User: One arginine stands out at this site on bL21, a protein of the bacterial large ribosomal subunit, amid strands rich in hydrophobic side chains. How does this nanobody meet it?
Target: MYAILNIGGKSYKISKDSEILVDLREAKEGEKLSFNTVTLFRDEKEIIVGTPYVDKIKVDAKVVDPLVKGEKQTVFKYKSKTNYRVKTGHRQKFTLIKITDIKAAKATAAAE
Starting nanobody: EVQLVESGGGQVETGGSLRLSCQASGSISSVFVYAWFRQRPGKEREFVATIDTDDDDTTYGSSVKGRFTISRDNAKSTVYLQMNSLKPEDTAVYYCYALSQYGQSWGQGTQVTVSS

Co-folded model of the target and the binder:
Amino acid sequence: MYAILNIGGKSYKISKDSEILVDLREAKEGEKLSFNTVTLFRDEKEIIVGTPYVDKIKVDAKVVDPLVKGEKQTVFKYKSKTNYRVKTGHRQKFTLIKITDIKAAKATAAAE
Amino acid sequence: EVQLVESGGGQVETGGSLRLSCQASGSISSVFVYAWFRQRPGKEREFVATIDTDDDDTTYGSSVKGRFTISRDNAKSTVYLQMNSLKPEDTAVYYCYALSQYGQSWGQGTQVTVSS
């Protein structure tokens, strides 16, 4: 069983107990989150594809670590007015969440 | 982003066969699922078939199961829908669909017309 969950314009393949890094968001460790932006749900019996979202499916999660820094990267910037490049250090920031439950109330596309 | 272009639609007699193709391009390594949908005249768009890119497991709508087969050729980045034993009620615009890290992508659609 898994779902595809859209958070902040990005999609993630998740199942119960998955841990995913999402774009940084304001959150506290242990905070509970709920999402209804499920674009696909699959279990052993069926697959339900949302257009755009699968109705009556909610994903519960909790914040494991509100701030996780990615690998340090060197970023070159191009400035159009002066045609020069600027080198900076950068680490993308994330929030680590754990999927605690995927609740499917009733599948409307079960006639597949 | 993922771009999808369908082809292979047309007119065919009842009992005939037709194979649709969907050429995928762009960020296709991030696609979780390809699917076919159709929109029959006066009806809402409905699910036809899916293929999971992780294990190639397939699922079909009840009205097409046993008659239609979804498949893909990774070397050609192409998804197929083999439609056998066609019926007038299969007349629809058929859409290719991909679900990737970037969200849902739809093709332009290809018309399939099944005459009596």

Model: Every structure and every effect on binding here is computed by a model, not measured. With each chain numbered sequentially, that arginine is the target's Arg42, and it forms salt bridges with the binder's Asp52 and Asp57 in CDR2. The binder's CDR1 covers the target's Ile4, Ser11, Lys13 and Leu40, its framework rests against Val49 and Thr51, and its CDR3 hydrogen-bonds to the backbone of Ser11, Gly50 and Pro52.

User: What does p.Leu99Ser do in the binder's CDR3?

Model: Predicted affinity increases, making this the best design so far. Leucine lay against the target's Ile4, Thr39 and Leu40, whereas serine only grazes Ile4 and Leu40. The binder's Tyr97 now reaches Leu40 and its Thr59 hydrogen-bonds to Arg42, though some other contacts lapse. A smaller residue may let the surfaces settle together better.

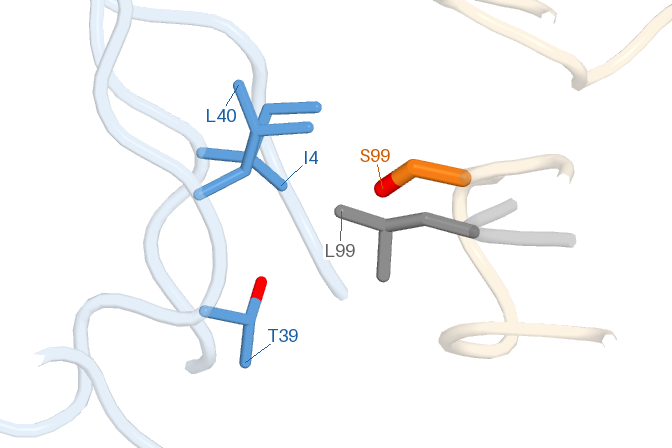
The p.Leu99Ser site, with the old side chain gray, the new one orange, and the target's Ile4, Thr39 and Leu40 blue. Only one of the repeated predictions is pictured each time, with dashes for its possible hydrogen bonds; the discussion ignores those that don't recur across predictions.

User: Keeping Ser99, what about p.Gln101Tyr/p.Gln104Arg, both in CDR3?

Model: Predicted affinity decreases sharply, and no reliable complex emerges. Gln101 paired backbone to backbone with the target's Ser11, and Gln104 hydrogen-bonded to the backbone of Gly50 and Pro52. Either larger replacement could disturb the loop, but this mutant cannot separate them.

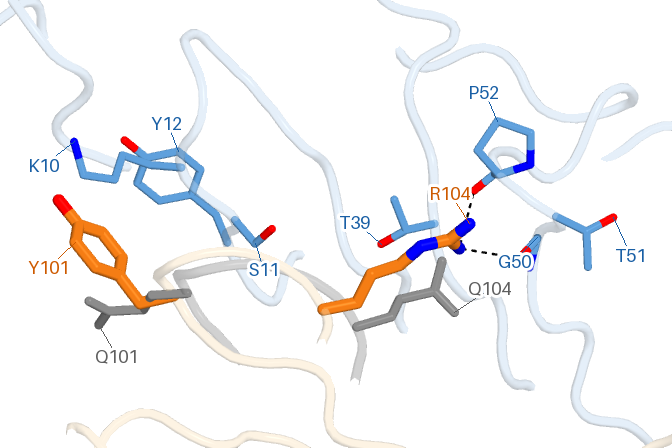
The p.Gln101Tyr/p.Gln104Arg sites with target residues including Ser11, Gly50 and Pro52.

User: And p.Phe32Thr/p.Thr58Ile, in CDR1 and CDR2?

Model: There is a large decrease in predicted affinity, with the binder's placement left uncertain. Phe32 spread across the target's Ile4, Ser11, Tyr12 and Lys13, while Thr58 only brushed Arg42. Losing the broad ring is a plausible cause, though neither mutation is isolated.

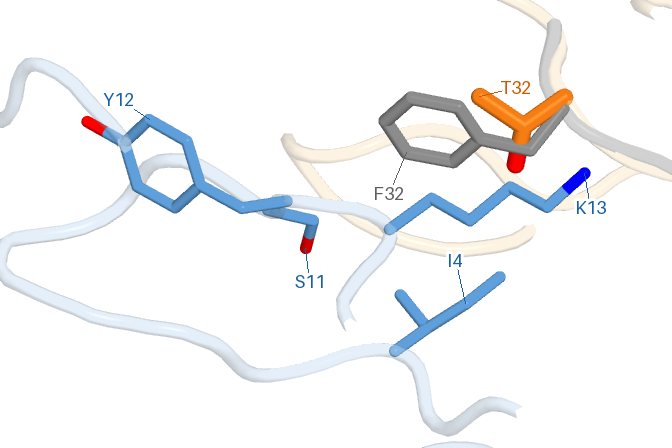
The p.Phe32Thr site, laid onto the earlier pose, with the target's Ile4, Ser11, Tyr12 and Lys13.

User: How does p.Phe32Asn/p.Ser100Asp fare?

Model: Predicted affinity falls steeply, without a dependable pose. Asparagine offers a small polar group where the ring covered the target's Ile4, and aspartate adds charge at a CDR3 position that hardly met Ser11. Either could be responsible.

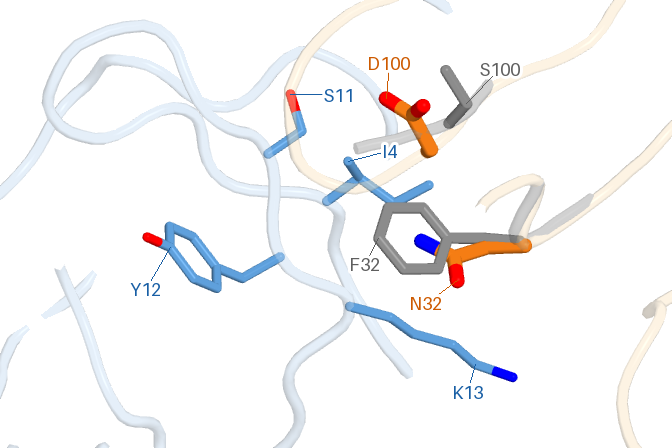
The p.Phe32Asn/p.Ser100Asp sites, laid onto the earlier pose, with the target's Ile4, Ser11, Tyr12 and Lys13.

User: What if CDR3 takes p.Ser99Tyr?

Model: Predicted affinity decreases greatly, and the model cannot place the binder with confidence. Serine sat lightly beside the target's Ile4 and Leu40. Since it outperforms both leucine and tyrosine, room here is probably limited.

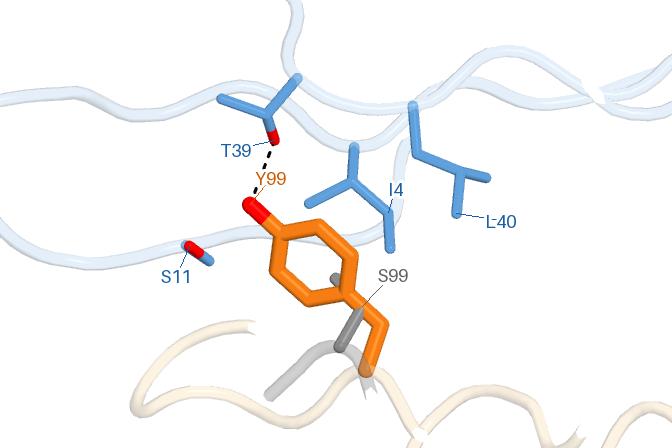
The p.Ser99Tyr site with the target's Ile4, Ser11, Thr39 and Leu40.

User: What about p.Thr50Val/p.Gln101Tyr, in CDR2 and CDR3?

Model: Predicted affinity increases, and both mutations join Ser99 in the best design so far. Valine swaps threonine's hydroxyl for a methyl, keeping contact with the target's Ile47 and adding Arg42. Tyr101 preserves the backbone bond to Ser11 and lays its ring against Lys10 and Tyr12. Both add nonpolar surface, and either could supply the gain.

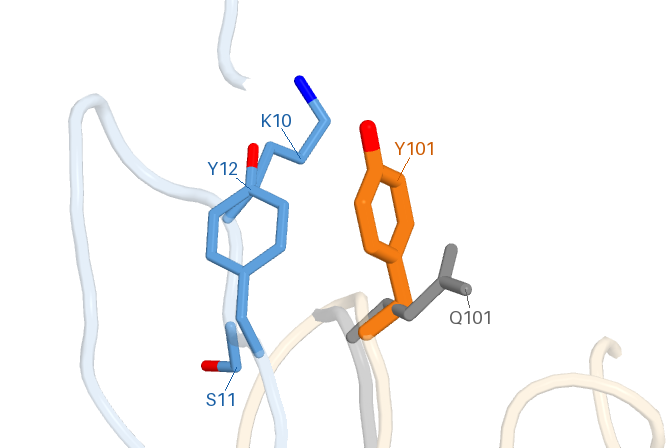
The p.Gln101Tyr site with the target's Lys10, Ser11 and Tyr12.

User: From there, what does p.Asp52Trp do in CDR2?

Model: It brings a large decrease in predicted affinity and no trustworthy pose. Asp52 hydrogen-bonded to the target's Tyr2 and formed a salt bridge with Arg42. Tryptophan is uncharged and much bulkier, so it likely forfeits both and may crowd the spot.

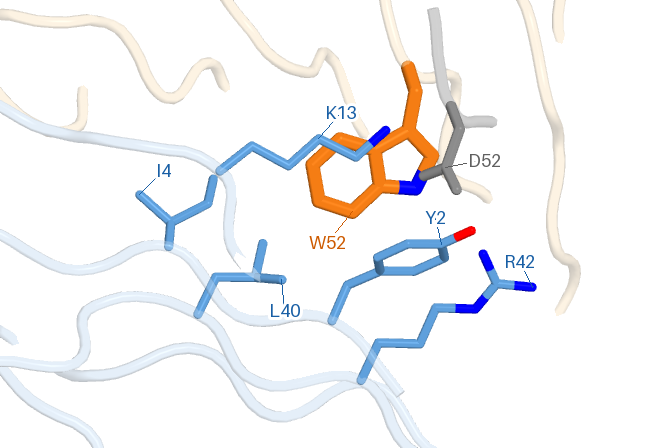
The p.Asp52Trp site with target residues including Tyr2 and Arg42.

User: And p.Phe32Tyr/p.Tyr101Lys?

Model: Predicted affinity rises, so this becomes the best design so far. Tyr32 still covers the target's Ile4, Ser11 and Lys13, losing Tyr12 but adding a hydrogen bond to the Ser11 backbone. Lys101 gives up the ring's contacts yet keeps its own backbone bond to Ser11. The pose shifts, bringing the binder's Val33, Phe37 and Phe47 against the target's Leu40, Thr51 and Val49, respectively. The new bond may help, but neither mutation can be credited alone.

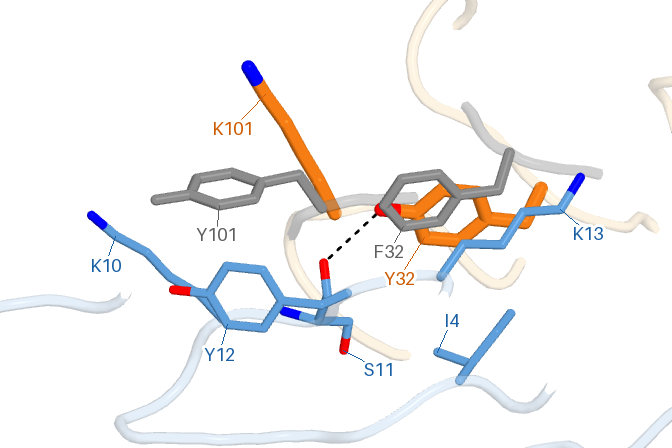
The p.Phe32Tyr/p.Tyr101Lys sites with the target's Ile4, Lys10, Ser11, Tyr12 and Lys13.

User: With those carried forward, what does p.Gln104Arg do by itself?

Model: Predicted affinity decreases sharply. Like glutamine, arginine touches the target's Pro52 and bonds to the backbone of Gly50 and Pro52. However, the binder shifts, and its Val33, Phe37 and Phe47 lose the contacts they had just gained. The longer, charged side chain may favor a poorer seating, although its own contacts don't show why.

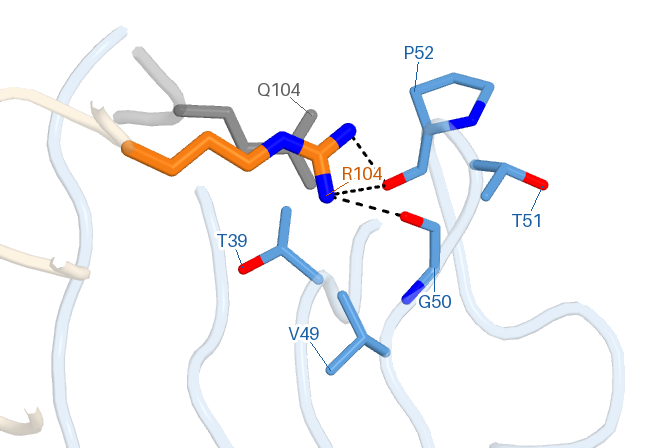
The p.Gln104Arg site with target residues including Gly50 and Pro52.

User: What about the combination p.Lys101Tyr/p.Gln104Arg?

Model: Predicted affinity decreases, though less than with Arg104 alone. Tyr101 again meets the target's Lys10 and Tyr12, and Arg104 retains the backbone bonds, but the binder's Trp106 leaves Thr51. The ring may partly offset the arginine's cost.

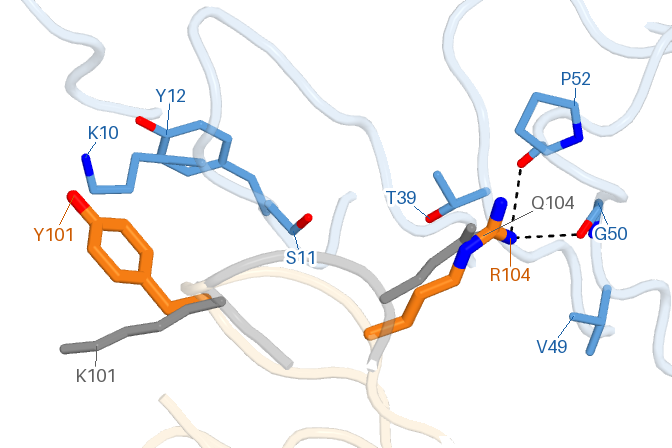
The p.Lys101Tyr/p.Gln104Arg sites with target residues including Lys10, Tyr12, Gly50 and Pro52.

User: Back in CDR2, how does p.Asp55Val fare?

Model: The decrease in predicted affinity is large. In the best design so far, Asp55 forms a salt bridge with the target's Arg42, whereas valine finds no lasting partner. The binder's Asp54 picks up Lys13, but contacts with Val49 and Thr51 are lost. The missing charge probably loosens the hold on Arg42.

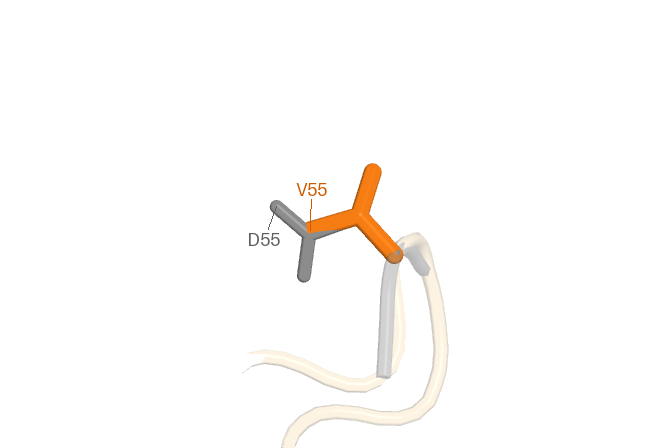
The p.Asp55Val site, with the old binder laid onto the new pose and no target residue near enough to draw.

User: And p.Asp55Glu/p.Tyr97Arg?

Model: Predicted affinity drops heavily, leaving no convincing arrangement. Glutamate keeps the charge that paired with the target's Arg42 but has a longer reach. In CDR3, arginine replaces a ring that rested on the target's hydrophobic Val49. Both are plausible liabilities, so glutamate's own effect stays unknown.

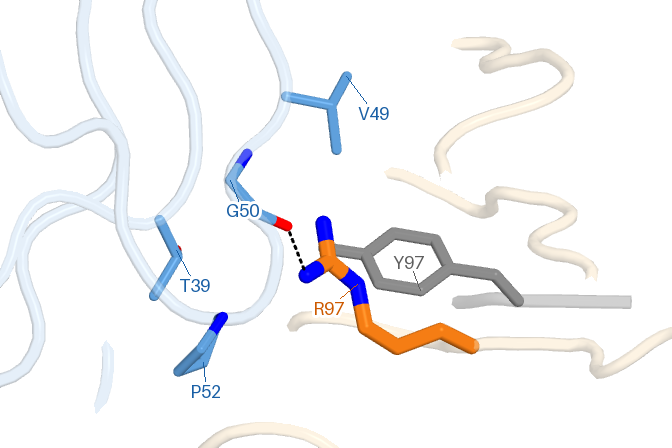
The p.Tyr97Arg site with the target's Thr39, Val49, Gly50 and Pro52.

User: What happens with p.Tyr32Arg/p.Asp52Gly?

Model: Predicted affinity decreases greatly, and the pose is unresolved. Arginine removes the ring over the target's Ile4 and could put positive charge near Lys13. Glycine has no side chain to engage Tyr2 or Arg42. The blame cannot be divided between them.

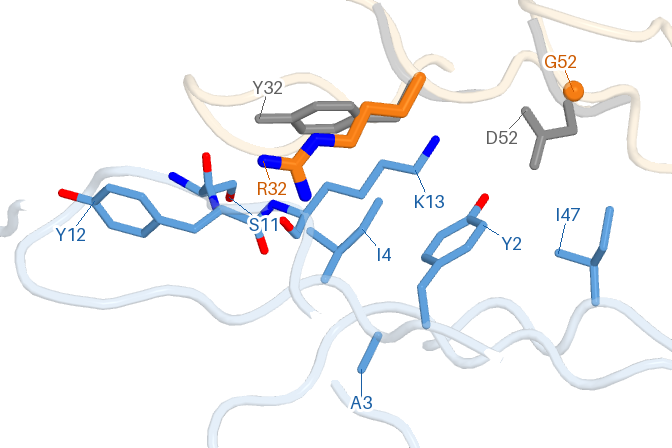
The p.Tyr32Arg/p.Asp52Gly sites, laid onto the earlier pose, with target residues including Tyr2, Ile4, Ser11 and Lys13.

User: What does p.Asp55Tyr do?

Model: Predicted affinity decreases, less severely than with valine. Tyrosine makes no consistent target contact, so the bridge to Arg42 goes, and the binder's Asp52 also loses its hydrogen bond to Tyr2. Both uncharged replacements point to the value of an acid here, but the contacts don't clearly explain their different costs.

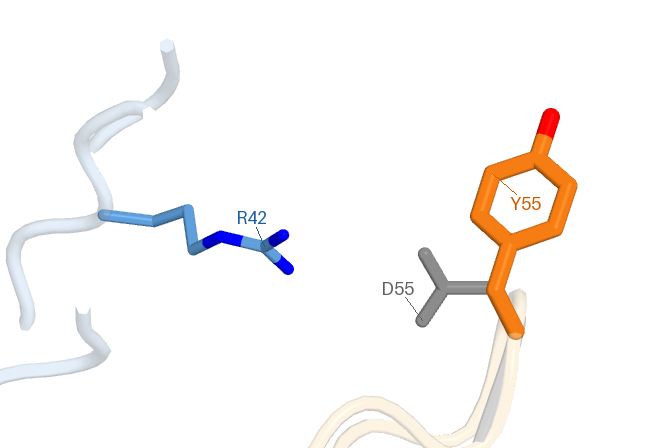
The p.Asp55Tyr site with the target's Arg42.

User: What about reverting with p.Val50Thr?

Model: A large decrease in predicted affinity follows. Valine touches the target's Ile47 and Val49, while threonine reaches only Ile47. The binder shifts, losing contacts with Leu40, Val49 and Thr51. As the two residues are similar in shape, the hydroxyl probably suits this hydrophobic patch poorly.

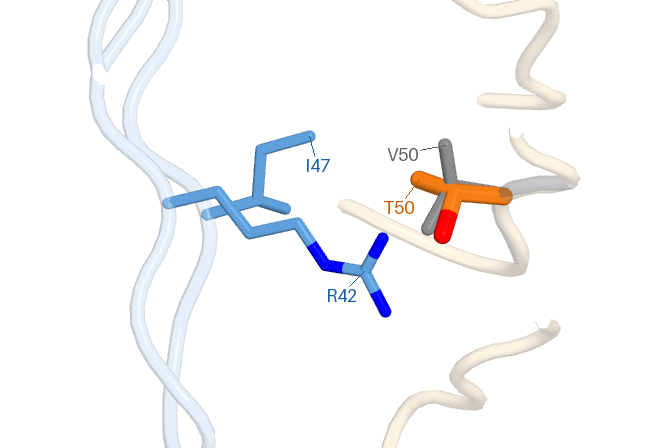
The p.Val50Thr site, with the old binder laid onto the new pose, beside the target's Arg42 and Ile47.

User: And p.Tyr102Phe in CDR3?

Model: Predicted affinity is essentially unchanged, and Tyr102 stays. Either ring only skims the target's Gly9, so the hydroxyl appears to contribute little.

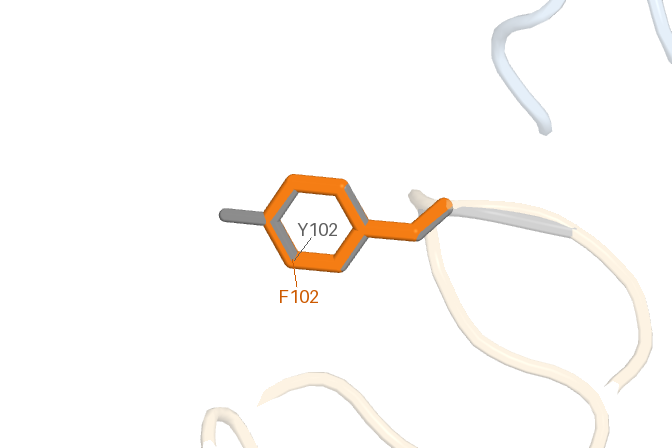
The p.Tyr102Phe site, with no target residue near enough to draw.

User: How does p.Val50Phe/p.Asp55Tyr fare?

Model: Predicted affinity decreases steeply. Phe50 contacts the target's Arg42 and Ile47 but not Val49, Tyr55 again lacks a stable partner, and the pose shifts. The loss exceeds that of Tyr55 alone, suggesting that a ring at position 50 is too bulky despite being hydrophobic.

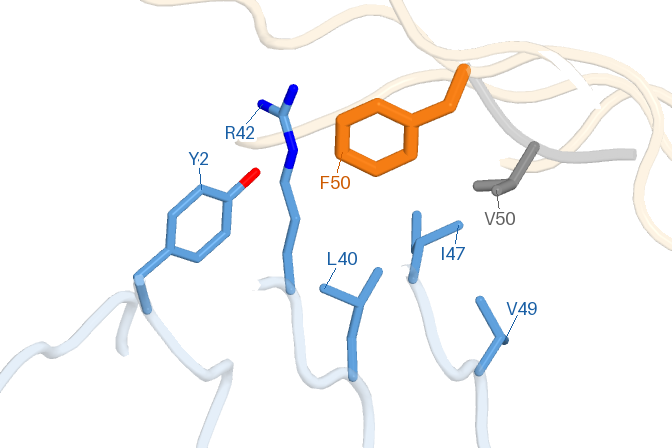
The p.Val50Phe site with the target's Tyr2, Leu40, Arg42, Ile47 and Val49.

User: What does p.Val50Tyr do?

Model: Predicted affinity shows a large decrease. Tyrosine keeps contact with the target's Ile47 and hydrogen-bonds to Tyr2 and Arg42, but leaves Val49. The binder's Val33, Phe37 and Phe47 also lose Leu40, Thr51 and Val49. The new bonds apparently cannot repay that lost hydrophobic fit.

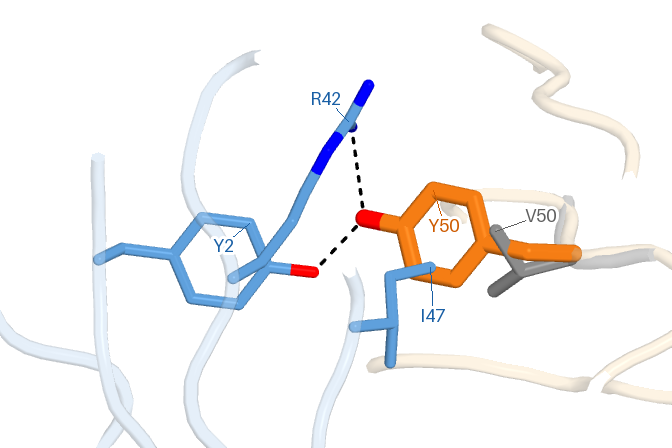
The p.Val50Tyr site, with the old binder laid onto the new pose, beside the target's Tyr2, Arg42 and Ile47.

User: Which design comes out best overall?

Model: The one carrying p.Phe32Tyr/p.Thr50Val/p.Leu99Ser/p.Gln101Lys. Its predicted affinity is far higher than the starting nanobody's, and its interface is modelled with confidence, though real binding remains unknown.
Final nanobody: EVQLVESGGGQVETGGSLRLSCQASGSISSVYVYAWFRQRPGKEREFVAVIDTDDDDTTYGSSVKGRFTISRDNAKSTVYLQMNSLKPEDTAVYYCYASSKYGQSWGQGTQVTVSS

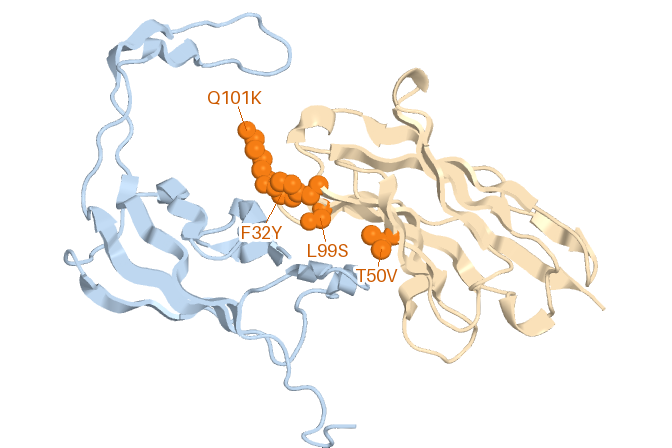
The whole final complex, with the target pale blue, the binder pale orange, and side chains that differ from the start as orange spheres.

User: So what does this target want from a binder?

Model: The predictions favor acidic side chains around the target's Arg42, supplied by the binder's Asp52, Asp55 and Asp57, with Asp52 also bonding to Tyr2. Over the target's Ile47, Val49 and Thr51 they favor a close hydrophobic fit, with compact valine at binder position 50 among the rings of Phe37, Phe47, Tyr97 and Trp106.

Over the target's Ile4, Ser11 and Lys13, they favor an aromatic residue at binder position 32, although every mutant lacking that ring carried another mutation too. In CDR3, they prefer small serine at 99 and glutamine at 104, which bonds to the backbone of Gly50 and Pro52. Position 101 binds Ser11 through its backbone and accepts varied side chains.

They disfavor bulk at binder positions 50, 52 and 99, threonine at 50, loss of the acid at 52 or 55, and arginine at 104. New contacts deserve caution when they come at the expense of those with the target's Leu40, Val49 and Thr51.